# Designing a minibinder against a MoaD/ThiS family protein

The target is a MoaD/ThiS family protein from Ignisphaera aggregans, and the sequence shown may be one domain of it.

Target sequence: MSSYRVSIIVKLTFLGHLKDIIGVKFLDIQISSKVKLGEFLRLALGMYPSLNRLLNNEGHITGEEVLVLINGIDINVFEDPYSELYIENSDEITFIPITHGGLTLLLG

Starting binder sequence: GKVAKKLPIGEPLVLRRGDVTVRVEASIEIDEDGNLYAAVSAYRKEDGEEEEELVFRMRIAIDDLSELAKDTFSRKNLKRVAEMVLSQ

The two are predicted to dock like this:
Amino acid sequence: MSSYRVSIIVKLTFLGHLKDIIGVKFLDIQISSKVKLGEFLRLALGMYPSLNRLLNNEGHITGEEVLVLINGIDINVFEDPYSELYIENSDEITFIPITHGGLTLLLG
Amino acid sequence: GKVAKKLPIGEPLVLRRGDVTVRVEASIEIDEDGNLYAAVSAYRKEDGEEEEELVFRMRIAIDDLSELAKDTFSRKNLKRVAEMVLSQ
């Protein structure tokens, strides 16, 4: 009786100057099936193409100028986060700009 | 927050593949706190079923209605959403 489709709602948040690059402060995406982080980000990129400023065609972050947190945890603590992490309902994915040795990288 | 008001934007896009029909609509939504959103929602229905089911939704926080001109609400983008749902 409770075999309804899974409803997974994820919030993507863009901090600092990233909101100007992406064009929004945040967006929510609702999907009906459980997916891995890489698959989810590819889906998001396909539906909101401005994300190509941060993601490559595989849905992986490009460069070292942006941190990705899931629920406050830097995905780089995992060996292969895009294939190891599953997106769960109510997840928040936060994109944070970082500096290289005192330089601020602005994408524009 | 919970959707308090929902206003459609234009006509929904409807695509069919075999026994499956997908309806994609764009809307403006205002939640109970007064936050403004632009949303794209995709509903899927198989022949013989009485009701469609929401299977995909993307909601973008917006500051004002001028942001509605973005490519996100174009007929082309609604078709891309429909095709994505049909490929599932």

Every structure and every binding outcome described here is computed; none has been measured.

## Threonine 72 to alanine

Thr72 sits on the binder's first helix, where it only grazes the target's Tyr48. What happens if alanine takes its place in the starting design?

Result: The modelled interface improves, and this design becomes the running best. Ala72 now rests against the target's Tyr48. Elsewhere, the side chains of the binder's Asn77 and Arg80 gain hydrogen bonds to the backbone of Met47 and Leu45. Probably the smaller, wholly nonpolar side chain lies more easily against the tyrosine ring.

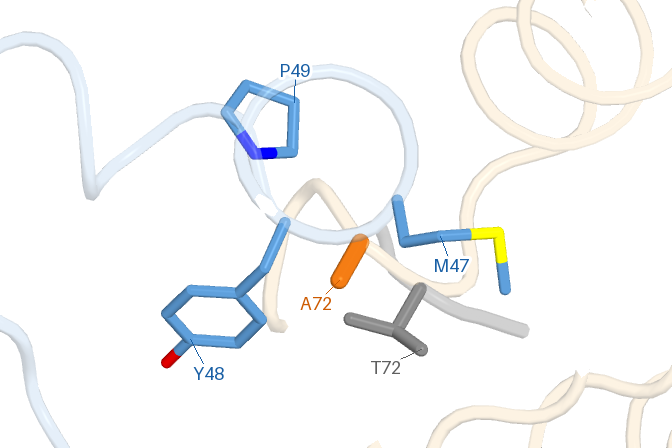
Threonine 72 to alanine, with the old side chain in gray, the new one in orange and the target's Met47, Tyr48 and Pro49 in blue. Only one of the repeated predictions is pictured each time, with dashes for its possible hydrogen bonds; a bond that most other predictions lack is treated as absent in the text.

## Methionine 58 to glutamine

Met58 lies on the binder's strand 5 and is in contact with four target residues: Leu27, Ile29, Met47 and Tyr48. Glutamine is similar in length but polar. How does the running best respond to this replacement?

Result: Predicted affinity is far lower, so the running best stays as it was. The model finds no placement of this design that can be trusted, so there are no new contacts to read. The likely reason is polarity: glutamine's amide gains little among mostly nonpolar neighbors.

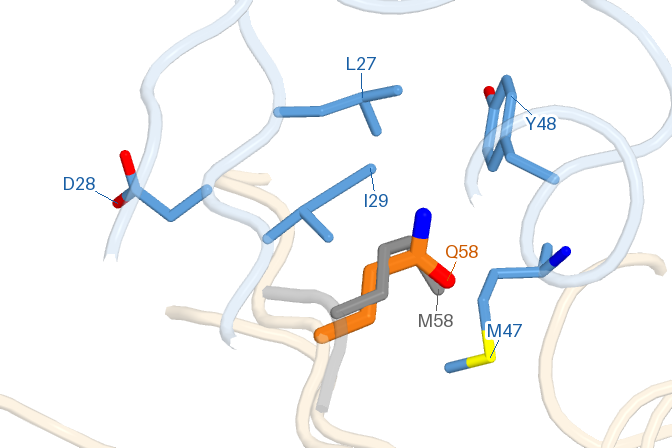
Methionine 58 to glutamine, with the variant laid onto the earlier design's pose, near the target's Leu27, Asp28, Ile29, Met47 and Tyr48.

## Arginine 80 to phenylalanine

On the binder's second helix, the side chain of Arg80 hydrogen-bonds to the backbone of the target's Leu45 and Gly46, and it lies against Gly46 and Pro49. Can an aromatic ring do the same job?

Result: The predicted effect is negative, and the replacement is not kept. Again the model offers no reliable placement. Phenylalanine's side chain cannot form hydrogen bonds, so the loss of those made by arginine is a plausible cause.

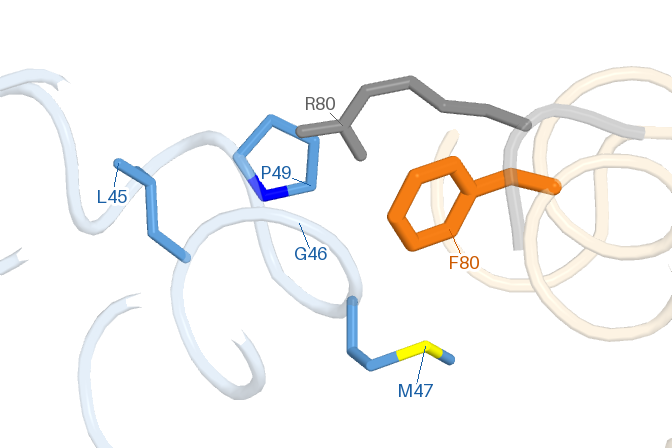
Arginine 80 to phenylalanine, near the target's Leu45, Gly46, Met47 and Pro49.

## Glutamate 51 to tryptophan

Glu51 is in a loop of the binder and has no lasting contact with the target. Does a large aromatic side chain here change anything?

Result: The modelled interface deteriorates, and the running best is unchanged. Trp51 does not reach the target either, yet the whole pose shifts. Tyr37 gains a hydrogen bond to the target's Gln30, and Val55 gains contact with Ser32, including a hydrogen bond from its backbone. In exchange, Ile60 loses the target's Val24 and Leu27, and Lys70 loses its hydrogen bond to the backbone of Gly23. Those losses fit the outcome, but the contacts do not show why tryptophan would cause them.

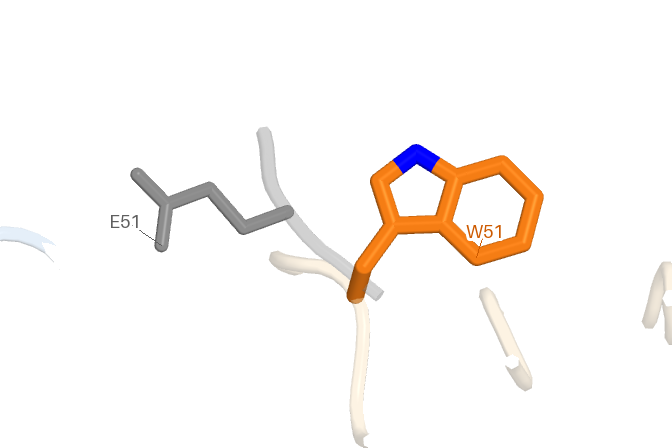
Glutamate 51 to tryptophan, with the old binder laid onto the new pose and no target residue close enough to be drawn.

## Alanine 72 to asparagine with asparagine 77 to histidine

Two helix positions change together. Ala72 touches the target's Tyr48. Asn77, on helix 2, sits against Pro49, and its side chain hydrogen-bonds to the backbone of Met47. What does the pair do?

Result: Predicted affinity is about the same, and the running best is retained. Asn72 still touches Tyr48. His77 keeps both of the old contacts and adds one with the side chain of Met47, while Arg80 loses its hydrogen bond to Leu45 and its contact with Gly46. The gains and losses may simply offset each other, and the effect of each replacement alone remains unknown.

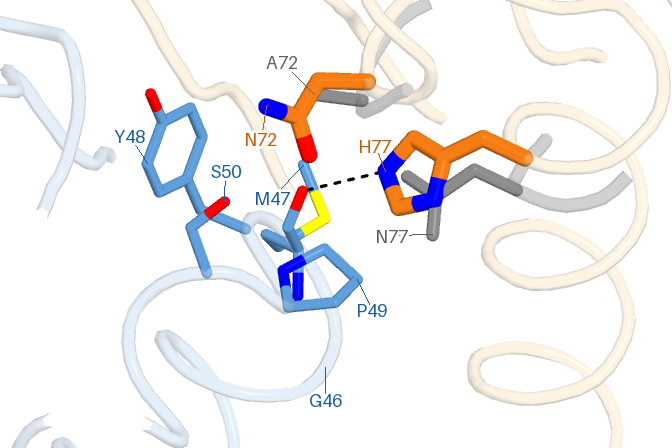
Alanine 72 to asparagine and asparagine 77 to histidine, near the target's Gly46, Met47, Tyr48, Pro49 and Ser50.

## Glutamate 46 to arginine with leucine 68 to glutamate

Neither Glu46, on strand 4, nor Leu68, on helix 1, has a steady contact with the target. One replacement reverses a charge and the other turns a nonpolar side chain into an acidic one. Where does that leave the design?

Result: The modelled interface improves by a large margin, and this design is the new running best. Arg46 still touches nothing on the target, and Glu68 only brushes Asp20, Ile21, Gly23 and Tyr48. The binder's Asp64 now meets the target's Val24 and Lys25 and hydrogen-bonds to the backbone of Lys25. Met58 loses Ile29, and Lys70 loses its bond to Gly23. The attraction between Asp64 and Lys25, which carry opposite charges, may contribute, but the credit cannot be divided between the two replacements.

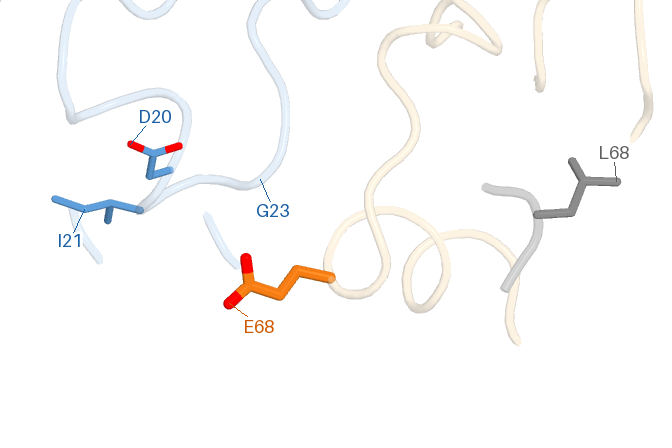
Leucine 68 to glutamate, with the old binder laid onto the new pose, near the target's Asp20, Ile21 and Gly23.

## Alanine 72 to glycine

Ala72 is still in contact with the target's Tyr48 in the running best. Glycine removes its methyl group and adds nothing. How much does that one group matter?

Result: The predicted effect is strongly negative, and the running best stands. Gly72 has no steady contact. Val40 also loses Met47, Ile60 loses Tyr48, and Val55 loses its backbone pairing with Ser32. The missing methyl group probably leaves Tyr48 poorly covered.

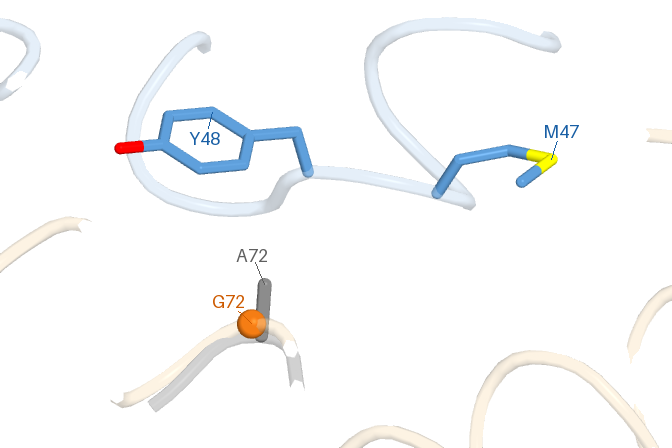
Alanine 72 to glycine, near the target's Met47 and Tyr48.

## Phenylalanine 56 to alanine

Phe56, on strand 5, covers the target's Ile31, Leu43 and Met47. Alanine is far smaller. Does the interface need the ring?

Result: Predicted affinity is higher, and this design takes over as the running best. Ala56 keeps Leu43 and Met47 but gives up Ile31. Met58 regains Ile29, and the backbone of Leu54 gains a hydrogen bond to Ser32, while Asp64 loses its contacts with Val24 and Lys25. The contact changes point both ways and do not settle the cause; perhaps the ring is simply bulkier than this spot requires.

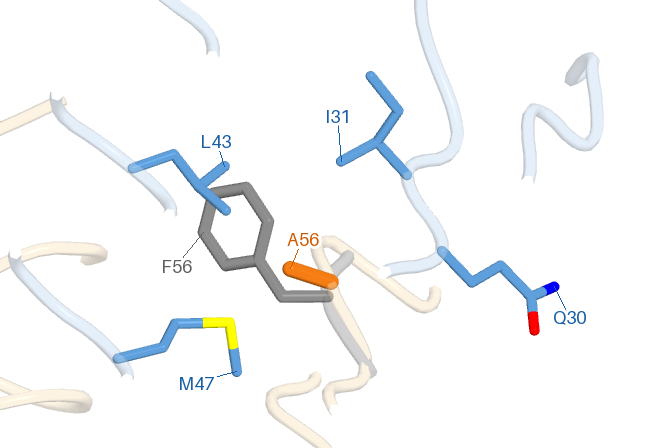
Phenylalanine 56 to alanine, near the target's Gln30, Ile31, Leu43 and Met47.

## Methionine 58 to histidine

Met58 again touches the target's Leu27, Ile29, Met47 and Tyr48. Histidine brings a ring, but a polar one. Can it stand in for methionine?

Result: The modelled interface deteriorates badly, and the replacement is dropped. His58 keeps Leu27 and Tyr48 but loses Ile29 and Met47. Arg57, Arg59 and Met84 gain contacts with Gln30, Asp28 and Met47, respectively. Against that, Ala69 loses Tyr48, and Asn77 and Arg80 lose their hydrogen bonds to the backbone of Met47 and Leu45. As with glutamine, a polar side chain seems poorly suited to this nonpolar surface.

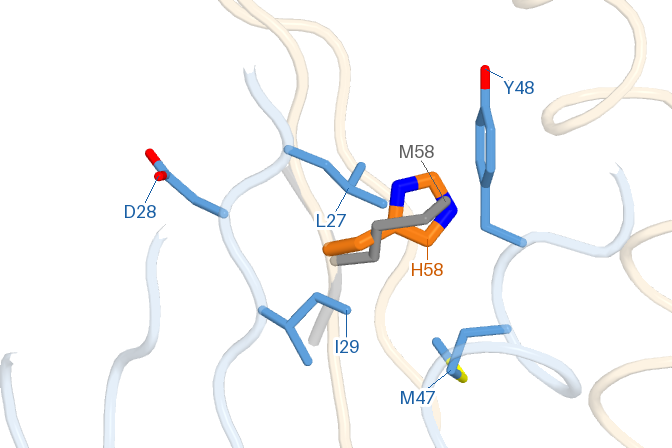
Methionine 58 to histidine, near the target's Leu27, Asp28, Ile29, Met47 and Tyr48.

## Glutamate 53 to valine with lysine 70 to leucine and aspartate 71 to alanine

Glu53, on strand 5, has a faint contact with the target's Arg5. Lys70 and Asp71, on helix 1, have none that lasts. All three charged residues become nonpolar. What is the combined effect?

Result: The predicted effect is positive, and this design becomes the running best. None of the three new side chains has a steady contact with the target. The visible gain is at Asp64, which recovers Val24 and Lys25 along with the hydrogen bond to the backbone of Lys25. How the replacements bring this about is not evident from the contacts, and no single one can be credited.

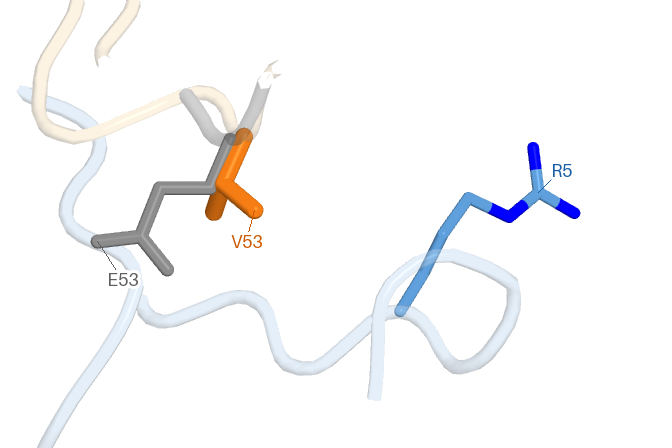
Glutamate 53 to valine, near the target's Arg5.

## Glutamate 51 to arginine with aspartate 64 to asparagine

Glu51 has no steady contact. Asp64, in the loop after strand 5, lies against the target's Val24 and Lys25, and its side chain hydrogen-bonds to the backbone of Lys25 and Phe26. Asparagine is nearly the same shape without the charge. Is shape enough?

Result: Predicted affinity is lower, and the running best holds. Arg51 touches nothing, while Asn64 makes only faint contact with Gly23, Val24 and Phe26. Losing a negative charge beside Lys25 is a reasonable explanation, though arginine 51 could also play a part.

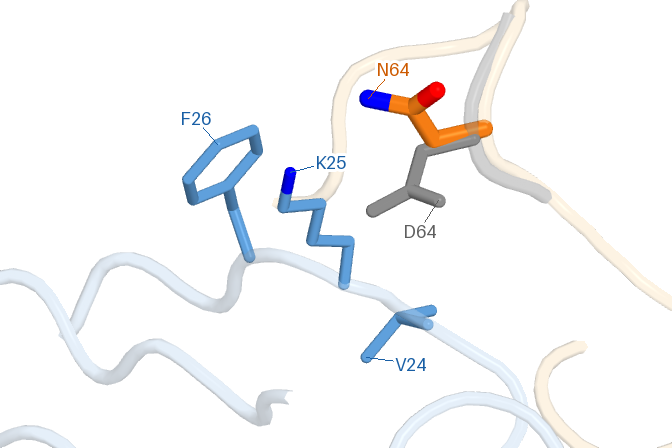
Aspartate 64 to asparagine, near the target's Val24, Lys25 and Phe26.

## Arginine 57 to lysine with alanine 69 to arginine

Arg57, on strand 5, pairs through its backbone with the target's Gln30, and its side chain also hydrogen-bonds to that residue. Ala69, on helix 1, rests on Tyr48. What follows when both change?

Result: The modelled interface is far worse, and neither replacement is carried forward. Lys57 keeps the backbone pairing but not the side-chain bond. Arg69 leaves Tyr48 for Gly23 and Val24, with a hydrogen bond to the backbone of Gly23. Arg59 gains a salt bridge with Asp28, but Asp64 loses its hydrogen bonds and its contact with Lys25. The bulk of Arg69 may disturb this region, but the pair cannot be separated.

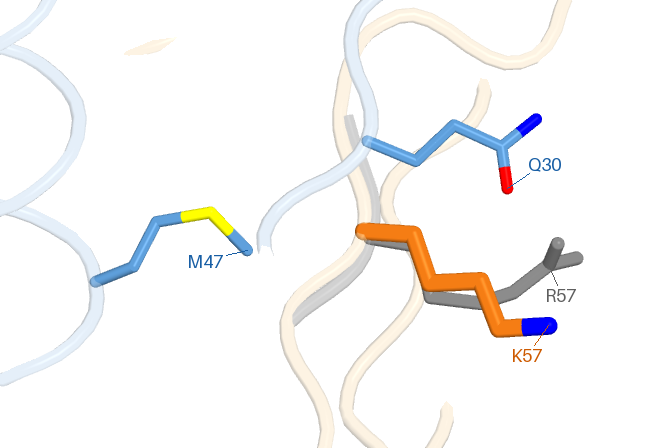
Arginine 57 to lysine, near the target's Gln30 and Met47.

## Arginine 59 to glutamate with alanine 72 to isoleucine and valine 81 to glutamine

Arg59, on strand 5, pairs through its backbone with the target's Asp28. Ala72 touches Tyr48, and Val81, on helix 2, touches Met47. Does the interface tolerate all three replacements at once?

Result: The predicted effect is strongly negative, and the running best remains. The model gives no dependable placement, so the new contacts are unknown. Glutamate 59 would set a negative charge near Asp28, which is one likely problem, but the three replacements cannot be told apart.

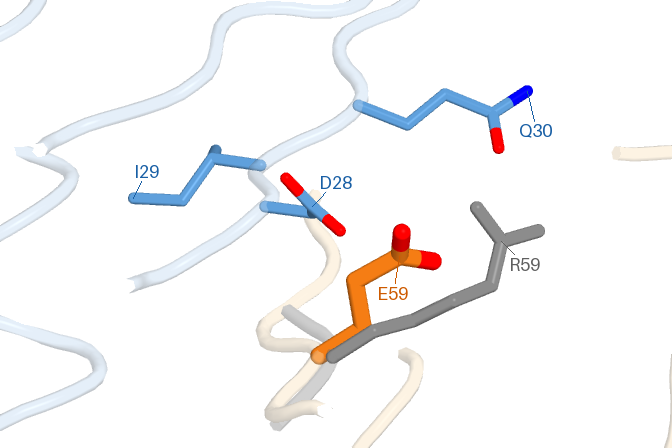
Arginine 59 to glutamate, with the variant laid onto the earlier design's pose, near the target's Asp28, Ile29 and Gln30.

## Leucine 15 to glutamate with methionine 58 to isoleucine

Leu15, on strand 2, has no steady contact with the target. Met58 holds its usual four: Leu27, Ile29, Met47 and Tyr48. Isoleucine is nonpolar too, but branched. Does it serve as well?

Result: Predicted affinity barely changes, and the running best is kept. Ile58 touches the same four residues, and Ala42 and Met84 gain contact with Met47. Glu15 stays clear of the target. The shared nonpolar character of methionine and isoleucine probably explains the tolerance.

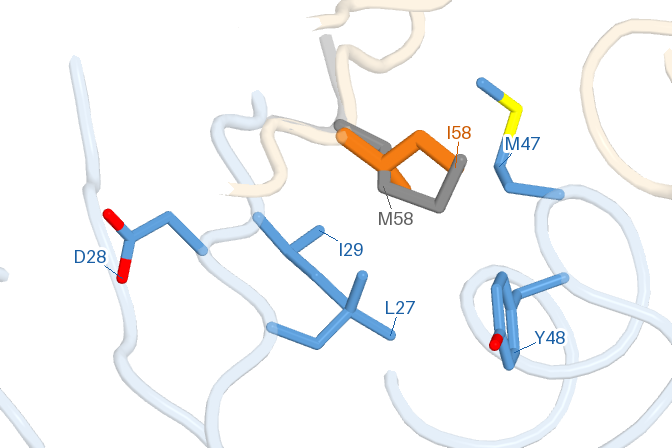
Methionine 58 to isoleucine, near the target's Leu27, Asp28, Ile29, Met47 and Tyr48.

## Aspartate 64 to valine

Asp64 still meets Val24 and Lys25 and hydrogen-bonds to the backbone of Lys25 and Phe26. Valine is nonpolar and uncharged. What does this single replacement do?

Result: The modelled interface deteriorates sharply, and the replacement is rejected. Val64 has no steady contact with the target. Ile60 loses Tyr48, and Glu68 exchanges Gly23 and its hydrogen bond to Ser50 for contact with Ile22. Arg59 gains a salt bridge with Asp28, and the backbone of Ala69 a hydrogen bond to Tyr48. Valine's side chain can neither hydrogen-bond nor attract Lys25, which probably accounts for the loss.

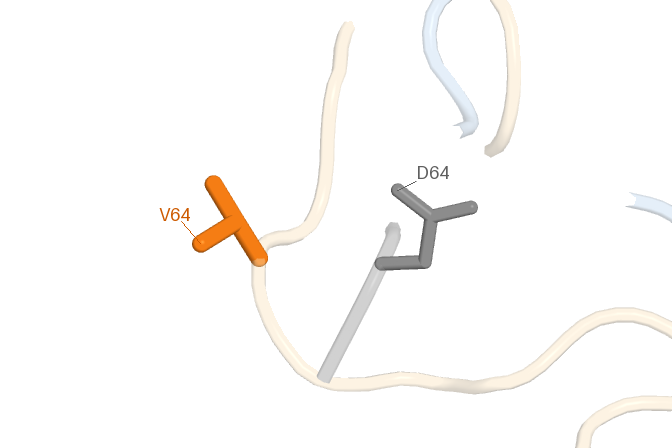
Aspartate 64 to valine, with the old binder laid onto the new pose and no target residue close enough to be drawn.

## Alanine 56 to leucine

Ala56 touches the target's Leu43 and Met47. Leucine restores some of the bulk that phenylalanine had. Does the extra reach help?

Result: The predicted effect is close to neutral, and the running best does not change. Leu56 regains Ile31 while keeping Leu43 and Met47. Arg59 gains a salt bridge with Asp28 and Met84 a contact with Met47, but the backbone of Leu54 loses its hydrogen bond to Ser32. The added nonpolar contact may be offset by that loss.

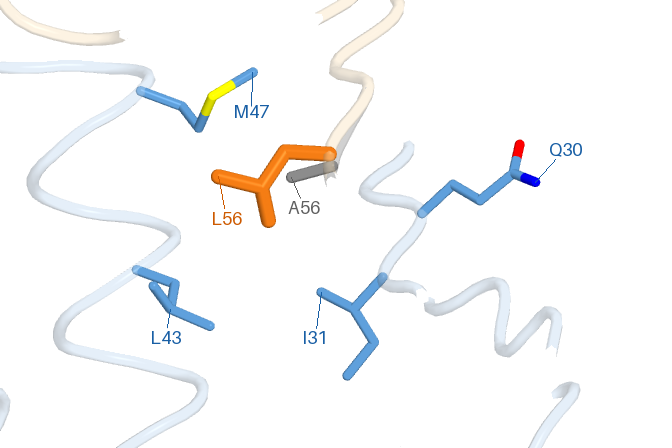
Alanine 56 to leucine, near the target's Gln30, Ile31, Leu43 and Met47.

## Glutamate 68 to glutamine

Glu68, on helix 1, now lies against the target's Gly23 and Ser50 and hydrogen-bonds to Ser50. Glutamine keeps the size and loses the charge. Does the charge matter here?

Result: Predicted affinity is about level, and the running best stays in place. Gln68 keeps Gly23 and the hydrogen bond to Ser50, and its side chain adds one to the backbone of Ile21. Both side chains can hydrogen-bond, which may be what counts at this position.

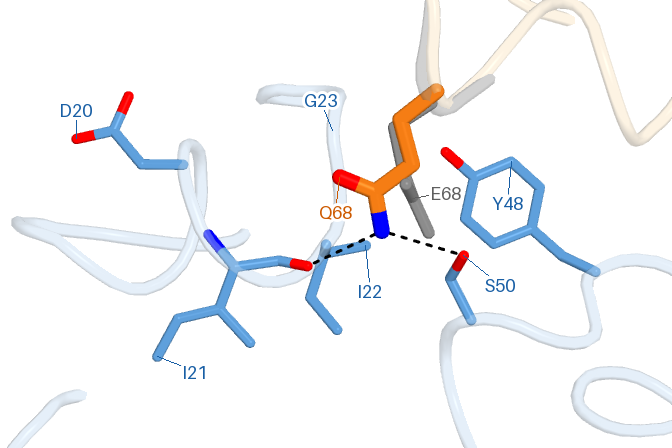
Glutamate 68 to glutamine, near the target's Asp20, Ile21, Ile22, Gly23, Tyr48 and Ser50.

## The final design

The best design overall is the one that gained valine 53, leucine 70 and alanine 71. It also carries arginine 46, alanine 56, glutamate 68 and alanine 72, and its predicted affinity is far higher than that of the starting design.

Final binder sequence: GKVAKKLPIGEPLVLRRGDVTVRVEASIEIDEDGNLYAAVSAYRKRDGEEEEVLVARMRIAIDDLSEEALAAFSRKNLKRVAEMVLSQ

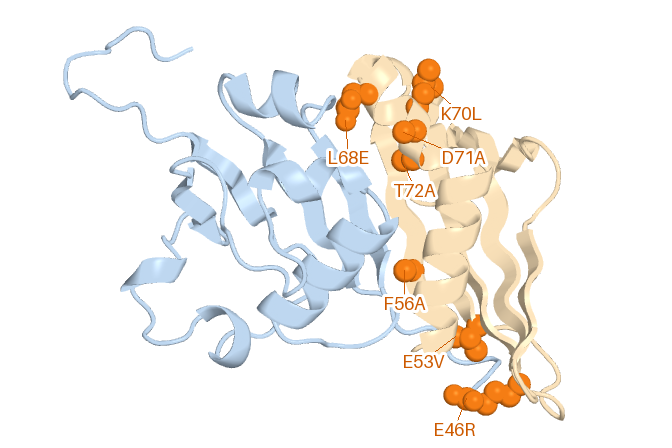
The whole final complex, with the target in pale blue, the binder in pale orange and the side chains that differ from the start as orange spheres.

## What this target wants from a binder

The predictions favor a nonpolar side chain at position 58, facing the target's Leu27, Ile29, Met47 and Tyr48. Methionine and isoleucine score alike, though isoleucine was tried alongside another change, while glutamine and histidine are both far worse. Position 56 needs less bulk than phenylalanine: alanine is predicted to be better, and leucine matches alanine.

Position 72 favors a small side chain against Tyr48. Alanine is predicted to beat threonine, and glycine is much worse. Asparagine appears tolerable, but only in a pair, and isoleucine was tried only within a failed group.

Around the nonpolar patch, polar groups matter. Position 64 favors aspartate beside Lys25; valine is far worse, and asparagine is worse in a paired trial. Position 80 favors arginine, which reaches the backbone of Leu45 and Gly46, over phenylalanine. Position 68 accepts glutamate or glutamine. At position 77, asparagine bonds to the backbone of Met47, and histidine can do the same.

Strand 5 also pairs with the target through its backbone at positions 55, 57 and 59, opposite Ser32, Gln30 and Asp28. That pairing looks worth protecting, although side-chain changes at 57 and 59 were tried only in combination.

The things to avoid are polar side chains at 58, loss of the acid at 64 and loss of the methyl group at 72. Residues without target contacts deserve care too: tryptophan at 51 is predicted to weaken binding without touching the target, and the combined changes at 53, 70 and 71 are predicted to strengthen it, for reasons the contacts leave open.